The target is a SnoaL-like domain-containing protein from Xylariales.

Target sequence: MSTMTTSTLLHDRLDSLYEVWQSLSPGSSSEDFKAFADFFSQDCTAWLLSMREHETPSIGRSGVIEGIQTAIQDSQIKARRVLKRFTDVTGSTISCEMQNSLTVHGKPLDPLYETAVVAFNDQGFITDFKLYSCRSAIVAIIQDVTGVGPYERHNECHKL

Starting nanobody, numbered sequentially along the chain: QVQLVESGGGLVQAEGSLRLSCLVSGDLFGLFSLGWYRQAPGKQREFVARIYSSGFTIYADSVRGRFTISKDNSKKTLYLQMGSLQPEDTAVYYCRLGISSGYWGQGTQVTVSS

Predicted complex (target, then binder):
């Protein structure tokens, strides 16, 4: 007798979200981006680019469409490996530690360790999506490509 | 409890068509994504197509444009319409509930002759 718990369903929905995310590219259609947003509730809050003090989250399904379109222009997920799964005591919030491989403005970034903390409503839609990662490597690549960023040059250190 | 039963496999000539069905018992049909996978002799099982609860679909590159995944919620049945079949499509085809759940059907053989 197979028992399907709420935890199993929610983790499967998060894995499904990431399967769709991994299928997205700058050339993806509007229908593809809407398919990503369909995992979210109409009144959701989503931090698709990691939690940062000066960032504005995507609000609502329309905000998620715009947010994922923007995220895909900067980076694409090439591979995802789930390291650990957690479910909170209420059973409506889960987390997932993962080791990701990205391209960032055409440059590879592997590994990138990320954690998602995701809350769901009773219908299985995401109401809150929070991505946590150390973005220093991503920002460094963006700065290297664009010439704009917060990091100072370290010309004074020479390899021996 | 969940049971997945595939049907509709058989022998077909190259360039022919075949429609596979997967009946999903229990209450889980509409909650999870549903997918088709296949395993050719001596090869690992590979992804073919998935349909999400929203109706959105994705396909492996090798079958895009030739295969169509669909579902009928009233019949709790997942379908795979296979067109332009080639000998390389010969495999046992499995339906699967979800991505991480591990629920599989027993498979149905598809054999494409030249």
């Amino acid at each position: 007798m197979s028992t399907m718990t709420t935890s199993t369903l929610l983790h499967d929905r998060l894995d499904s979200l990431y399967e769709v995310w991994q299928s997205l590219s700058p050339g993806s259609s509007s229908e593809d981006f809407k398919a990503f947003a369909d995992f979210f509730s109409q009144d959701c809050t989503a931090w698709l680019l990691s939690m940062r003090e000066h960032e504005t989250p995507s609000i609502g399904r329309s905000g998620v469409i715009e947010g994922i379109q923007t995220a895909i222009q900067d980076s694409q997920i090439k591979a995802r490996r789930v390291l650990k799964r957690f479910t909170d005591v209420t059973g409506s919030t889960i987390s997932c530690e993962m080791q990701n491989s990205l391209t960032v403005h055409g440059k590879p970034l592997d590994p990138l360790y990320e954690t998602a903390v995701v809350a769901f409503n009773d219908q299985g839609f995401i109401t809150d999506f929070k991505l946590y990662s150390c973005r220093s490597a991503i920002v460094a690549i963006i700065q290297d490509v664009t010439g704009v960023g917060p990091y100072e040059r370290h010309n004074e250190c020479h390899k021996l | 409890q969940v049971q997945l039963v595939e049907s509709g496999g058989g022998l077909v000539q190259a360039e022919g068509s075949l429609r596979l069905s997967c009946l999903v018992s229990g209450d889980l049909f509409g909650l999870f994504s549903l997918g088709w996978y296949r395993q050719a002799p001596g090869k690992q099982r590979e992804f073919v197509a998935r349909i999400y609860s929203s109706g959105f679909t994705i396909y492996a590159d090798s079958v895009r444009g030739r295969f169509t995944i669909s579902k009928d919620n009233s019949k709790k049945t997942l379908y795979l319409q296979m067109g332009s079949l080639q000998p390389e499509d010969t495999a046992v085809y499995y339906c699967r509930l979800g991505i991480s759940s591990g629920y599989w059907g027993q498979g149905t053989q598809v054999t494409v002759s030249s």

All structures and outcomes here were computed rather than measured, each effect coming from a comparison of predicted interfaces.

The first mutant was Y52F/S101T. In the binder's CDR2, Tyr52 lay against target Ser16, Val20 and Phe39 and hydrogen-bonded to Glu19, while CDR3 Ser101 only grazed target Asp12. The pair gave a predicted gain and became the running best. Phe52 gave up the hydrogen bond but rested on all four target residues, and Thr101 brushed target Thr8 and Arg85. Binder Ser33 and Ser100 gained hydrogen bonds to target Asp12 and Arg85, respectively. A plain ring may suit the partly hydrophobic patch, though neither swap was tested alone.

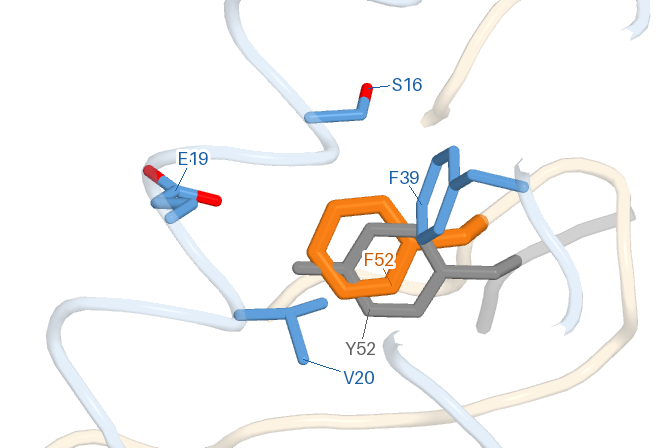
Y52F beside target Ser16, Glu19, Val20 and Phe39, with the old side chain gray, the new one orange and target residues blue. Here and below, any dashes link polar atoms that lie close in one sampled model; the discussion ignores those that don't recur across predictions.

Next came I58L/I99K. CDR2 Ile58 touched target Glu19, and CDR3 Ile99 lay on target Asp15 and Ser16, with a backbone hydrogen bond to Asp12. The predicted outcome was essentially unchanged, so the running best stayed. Leu58 kept its contact, and Lys99 formed a salt bridge with target Glu19. Binder Ser33 lost its bonds to target Asp12, which may have offset the new charge pair.

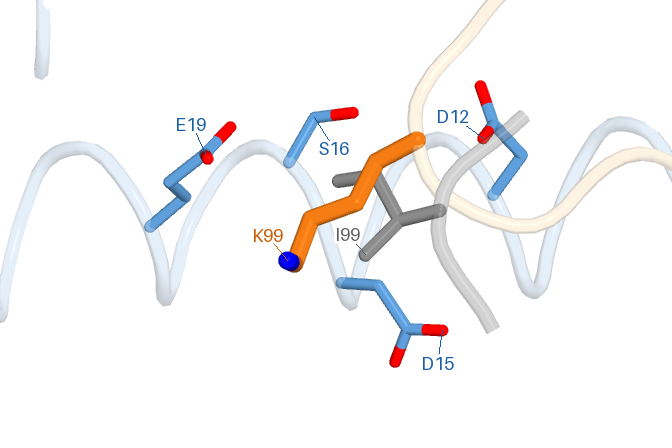
I99K with target Asp12, Asp15, Ser16 and Glu19.

F32I/F56L/T101I altered all three CDRs. Binder Phe32 covered target Thr8, Leu9 and Asp12, Phe56 covered Val20, Asp32 and Ala35, and Thr101 lightly touched Thr8 and Arg85. This mutant underperformed badly in silico and could not be placed reliably on the target. Removing two aromatic rings may have cost too much contact surface, but no single swap could be blamed.

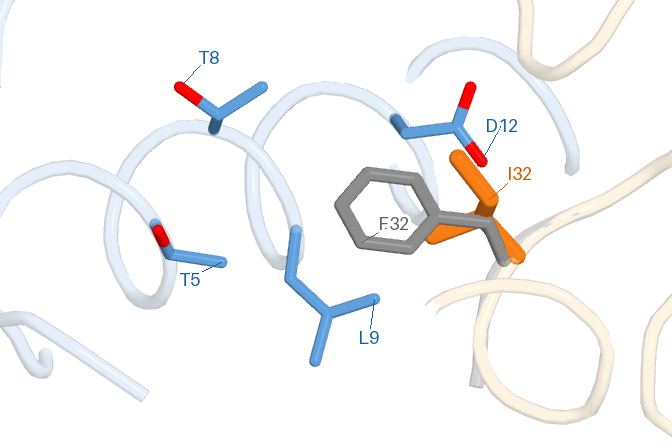
F32I with target Thr5, Thr8, Leu9 and Asp12.

In L31E/F56I/I99R, binder Phe56 and Ile99 were replaced together with CDR1 Leu31, which rested on target Leu9 and hydrogen-bonded through its backbone to Arg13. A large predicted loss followed, with no trustworthy model of the complex. A charged glutamate would be a poor partner for target Leu9, and isoleucine might not fill the space of the binder's Phe56 ring.

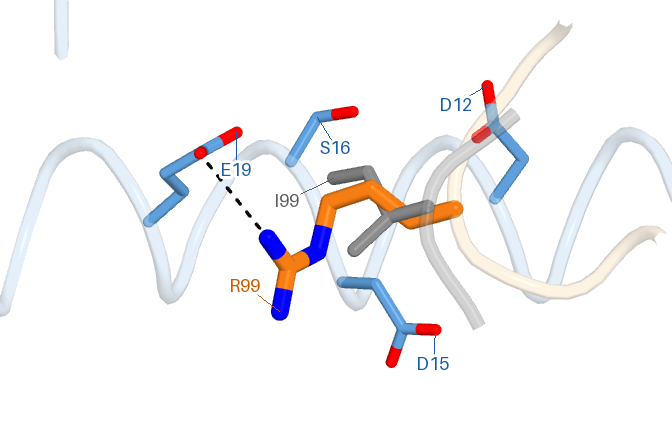
I99R with target Asp12, Asp15, Ser16 and Glu19.

F52W/T101V enlarged the binder ring that sat on target Ser16, Glu19, Val20 and Phe39, and removed the hydroxyl of binder Thr101 near target Thr8 and Arg85. It fell far below the running best in silico, and its position on the target was uncertain. Tryptophan may be too bulky for the patch, although the valine could also have contributed.

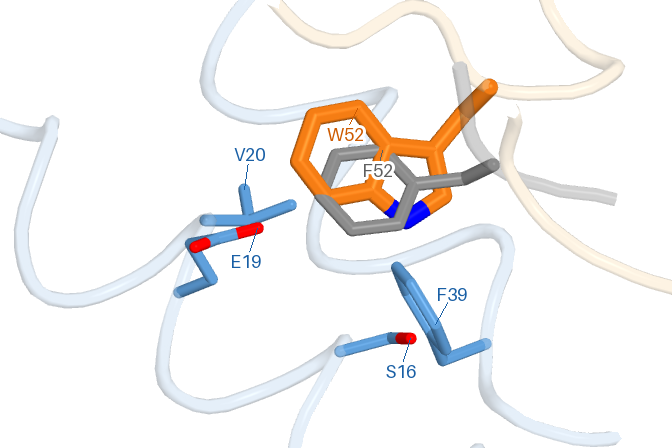
F52W with target Ser16, Glu19, Val20 and Phe39.

S33R/F56S replaced CDR1 Ser33, then hydrogen-bonded to target Asp12, and CDR2 Phe56, which lay over target Val20, Asp32 and Ala35. The predicted loss was large, and no dependable binding arrangement emerged. Arginine complements aspartate in charge but may not fit where a serine did, and Ser56 would offer little hydrophobic surface.

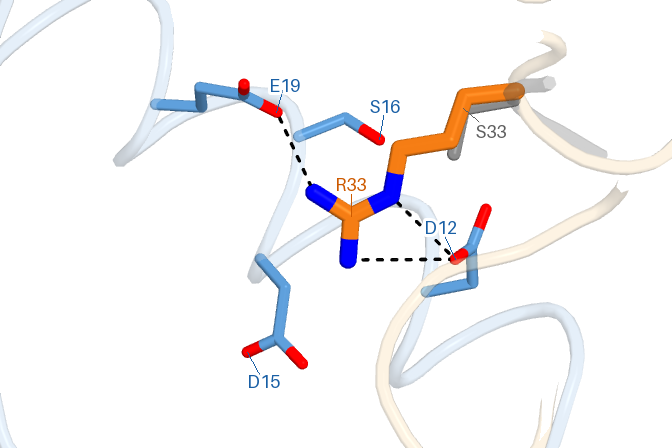
S33R with target Asp12, Asp15, Ser16 and Glu19.

L28R/R50Y/G98R again spanned the three CDRs. Binder Leu28 touched target Thr5, Arg50 made a salt bridge with target Glu19, and Gly98 just reached target Asp12. The mutant underperformed by a wide margin in silico, with no settled placement. Tyrosine cannot form that salt bridge, and an arginine in place of glycine may have crowded the interface.

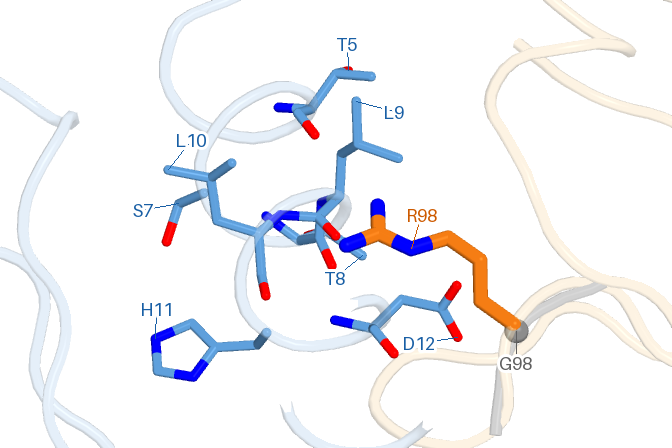
G98R, laid onto the earlier design's pose, with target Thr5 and Ser7 through Asp12.

L28I/S33Y stayed within CDR1, changing the leucine next to target Thr5 and the serine bonded to target Asp12. The result was a large predicted loss, without a credible complex. Since leucine to isoleucine is a modest change, the bulky tyrosine was the likelier cause, which would fit the earlier mutant carrying Arg33.

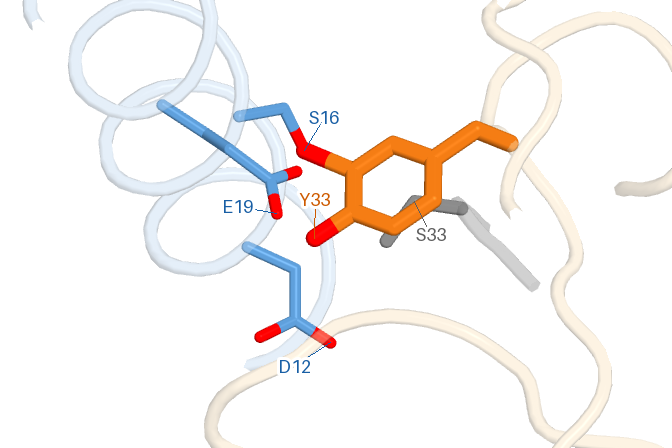
S33Y with target Asp12, Ser16 and Glu19.

F32L/I58L/I99K combined the earlier pair of swaps, at binder residues touching target Asp12, Asp15, Ser16 and Glu19, with a change to binder Phe32, which lay on target Thr8, Leu9 and Asp12. It outperformed the running best in silico, and all three swaps were carried forward. The binder shifted: Leu32 met target Met4, Leu9 and Arg13, Leu28 reached Met4, and Leu31 settled against Arg13. Binder Lys99 again paired with target Glu19, while the hydrogen bonds from binder Ser33 to Asp12 and from Ser100 to Arg85 disappeared.

Because I58L/I99K alone had been neutral, F32L made the difference in this background. The smaller leucine probably let CDR1 fit the target's N-terminal region better. Isoleucine, tried here earlier, branches closer to the backbone and had come with other swaps, so that result did not rule out aliphatic side chains.

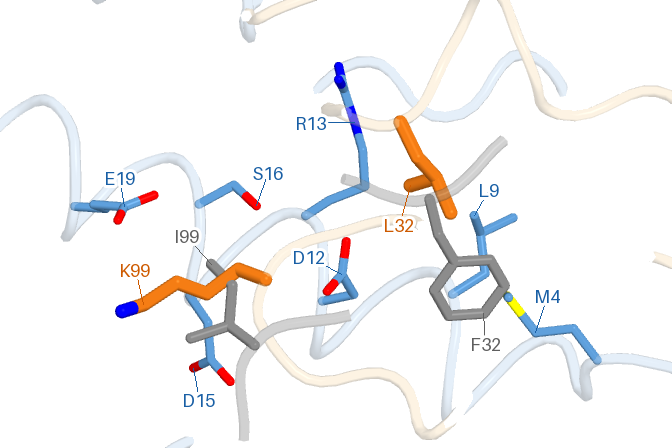
I99K and F32L with target Met4, Leu9, Asp12, Arg13, Asp15, Ser16 and Glu19.

F52Q/L58N/S100D made three binder positions more polar. Phe52 occupied the patch around target Val20 and Phe39, Leu58 touched target Glu19, and Ser100 hydrogen-bonded to target Asp12 and Asp15. The mutant underperformed severely in silico, and its placement was unreliable. It plausibly suffered both from lost hydrophobic contact and from a negative charge beside two target aspartates.

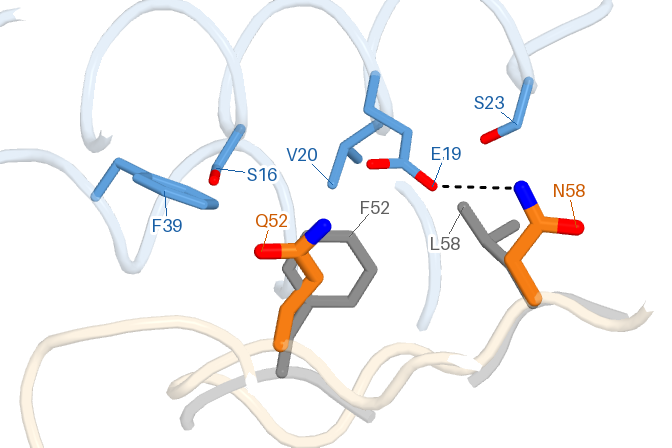
F52Q and L58N with target Ser16, Glu19, Val20, Ser23 and Phe39.

S53H/G102D changed two residues that contributed little contact: CDR2 Ser53 skimmed target Arg13, and CDR3 Gly102 had no stable partner. A predicted gain made this mutant the running best. His53 hydrogen-bonded to target Arg13 and the backbone of Asp38 and leaned on Phe39, while binder Leu28 picked up target Leu9. Asp102 still made no lasting contact. Histidine, offering both a ring and polar nitrogens, was the likelier source of the gain, though it was not isolated.

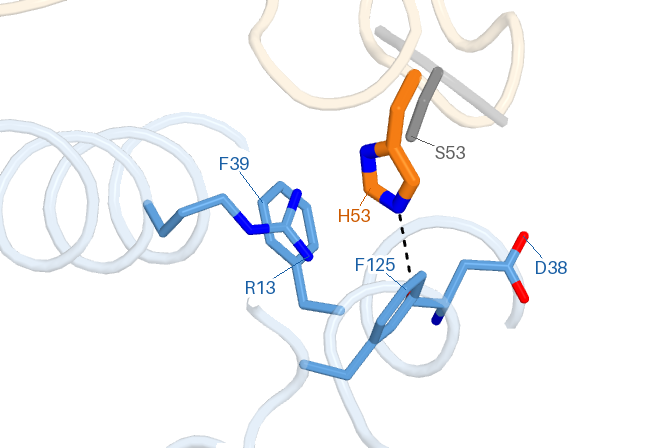
S53H with target Arg13, Asp38, Phe39 and Phe125.

L31F/G98R enlarged binder Leu31, which sat against target Leu9 and Arg13, and binder Gly98, at the edge of target Asp12. The predicted loss was large, and the complex could not be modelled with confidence. Both mutants containing Arg98 had now fared this way, suggesting little room there, although each carried other swaps.

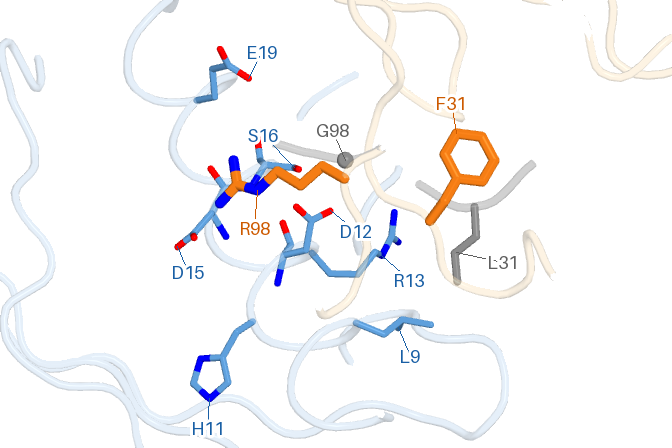
L31F and G98R, laid onto the earlier design's pose, with target residues including Leu9, Asp12 and Arg13.

F52Y/H53S/K99V restored two starting CDR2 residues, at the positions sharing target Phe39, and replaced the binder lysine paired with target Glu19. It underperformed the running best in silico. Tyr52 regained its hydrogen bond to target Glu19, but Ser53 held no steady contact. Val99 kept the backbone bond to target Asp12 without a salt bridge. The loss was consistent with a useful role for His53, but could have been shared among the swaps.

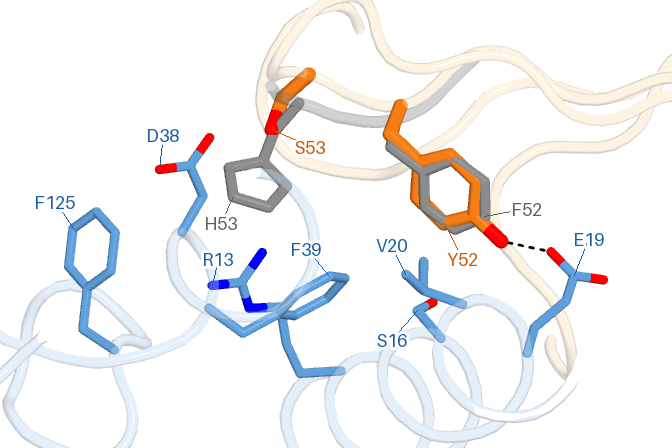
F52Y and H53S with target residues including Arg13, Glu19, Val20, Asp38 and Phe39.

S100K/T101Y put larger side chains in CDR3, where Ser100 bonded to target Asp12 and Asp15 and Thr101 now rested on target Met4 and Asp12. A large predicted loss resulted. Lys100 lost the bond to target Asp15 and lay against His11, Asp12 and Arg85, while Tyr101 touched target Met4 and Thr8. Binder Phe52 also lost contact with target Phe39. Repulsion from target Arg85 was a likely contributor, showing how a lysine near acidic residues can still meet a like charge.

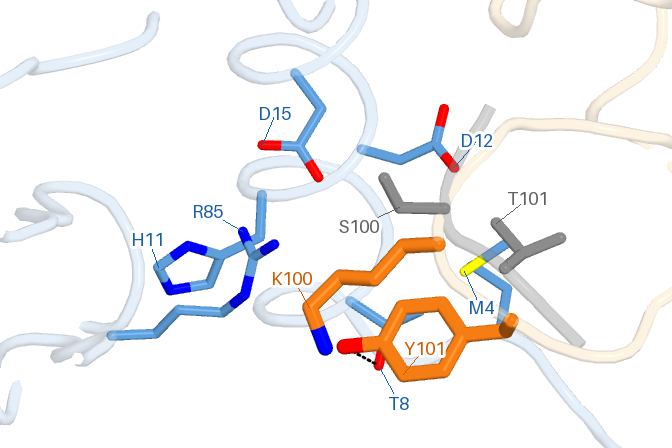
S100K and T101Y with target Met4, Thr8, His11, Asp12, Asp15 and Arg85.

In S33P/F52Y/L58I, the outgoing binder residues were Ser33, by now only brushing target Ser16, and Phe52 and Leu58, which both touched target Glu19. This mutant did far worse in silico. Pro33 grazed target Asp12 and Ser16, Tyr52 bonded to Glu19, and Ile58 kept its contact. Elsewhere, binder Leu31 lost its backbone bond to target Arg13, and binder Leu28 and Arg50 lost packing against target Leu9 and Glu19, respectively. Since Tyr52 and Ile58 had been tolerated in the starting design, proline distorting CDR1 was a reasonable suspicion.

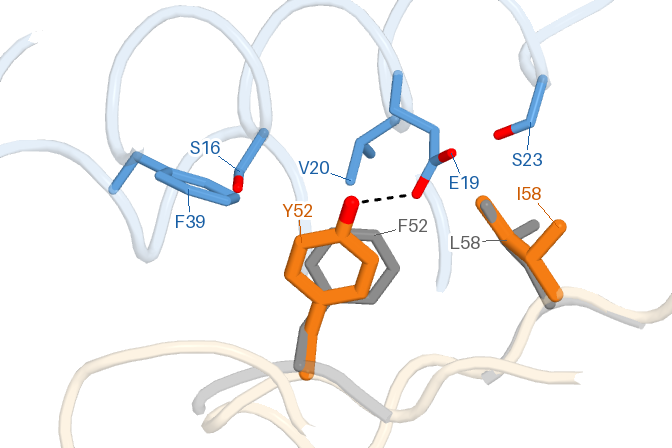
F52Y and L58I with target Ser16, Glu19, Val20, Ser23 and Phe39.

S54G/Y103K replaced CDR2 Ser54, which touched target Asp38, and CDR3 Tyr103, which lay on target Ser2 and Met4 and bonded to the backbone of Thr3 and Met4. The outcome was a predicted loss. Gly54 had no stable contact, and neighboring His53 lost its bond to target Arg13. Lys103 kept most of the tyrosine's partners and bonded to target Ser2, but no longer to the Met4 backbone. A looser CDR2, the missing ring, or both may have been responsible.

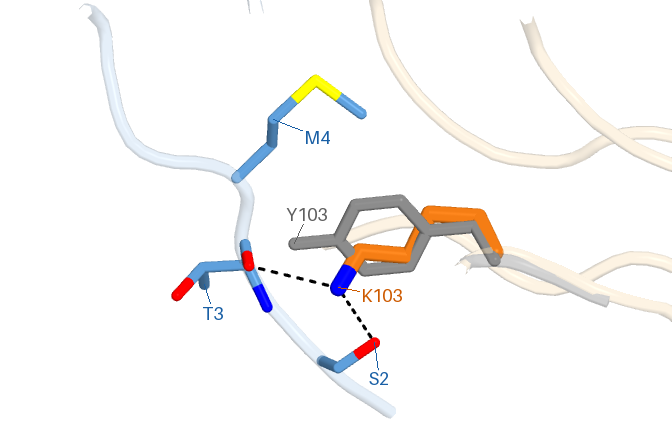
Y103K with target Ser2, Thr3 and Met4.

F52Y/T101S returned two binder positions to their starting residues, replacing the phenylalanine on the target's Val20 and Phe39 patch and the threonine on its Met4 and Asp12. The mutant underperformed in silico. Tyr52 again bonded to target Glu19, while Ser101 made a backbone bond to target Asp12 but lost the Met4 contact. Binder Ser100 no longer packed against target Asp15. Phe52 with Thr101 was thus preferred in two backgrounds, perhaps because snug packing mattered more than added hydrogen bonds.

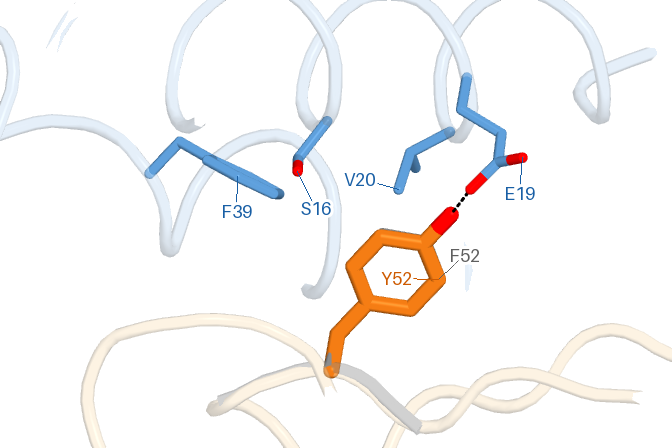
F52Y with target Ser16, Glu19, Val20 and Phe39.

The best design overall carried F32L/Y52F/S53H/I58L/I99K/S101T/G102D. It showed a large predicted gain over the start, with a confidently modelled interface.

Final sequence: QVQLVESGGGLVQAEGSLRLSCLVSGDLFGLLSLGWYRQAPGKQREFVARIFHSGFTLYADSVRGRFTISKDNSKKTLYLQMGSLQPEDTAVYYCRLGKSTDYWGQGTQVTVSS

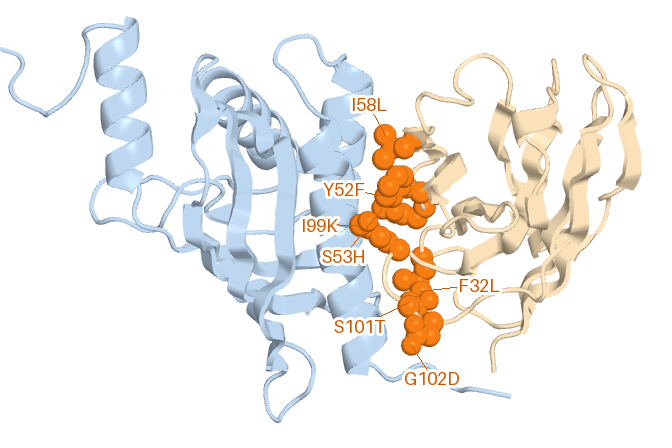
The final complex, with the target pale blue, the binder pale orange and side chains that differ from the start as orange spheres.

Against this target, the predictions favor leucines at binder positions 28, 31 and 32 to cover target Met4, Leu9 and Arg13, with Tyr103 along the target's N-terminus. In CDR2 they favor Phe52 and Phe56 around target Val20, Ala35 and Phe39, His53 between target Arg13 and Asp38, and Ser54 beside Asp38. The target's acidic stretch of Asp12, Asp15 and Glu19 is met by binder Arg50 and Lys99, which pair with Glu19, and by the compact Ser100 and Thr101. The lysine brought no clear gain when introduced with Leu58 alone, and Asp102 has no evident interface role.

The predictions disfavor bulk at binder positions 33 and 98, proline at 33, either charge at 100, tryptophan or glutamine at 52, and loss of the ring at 56. These warnings all come from mutants with several swaps, so they are firmer for the combinations than for any one residue.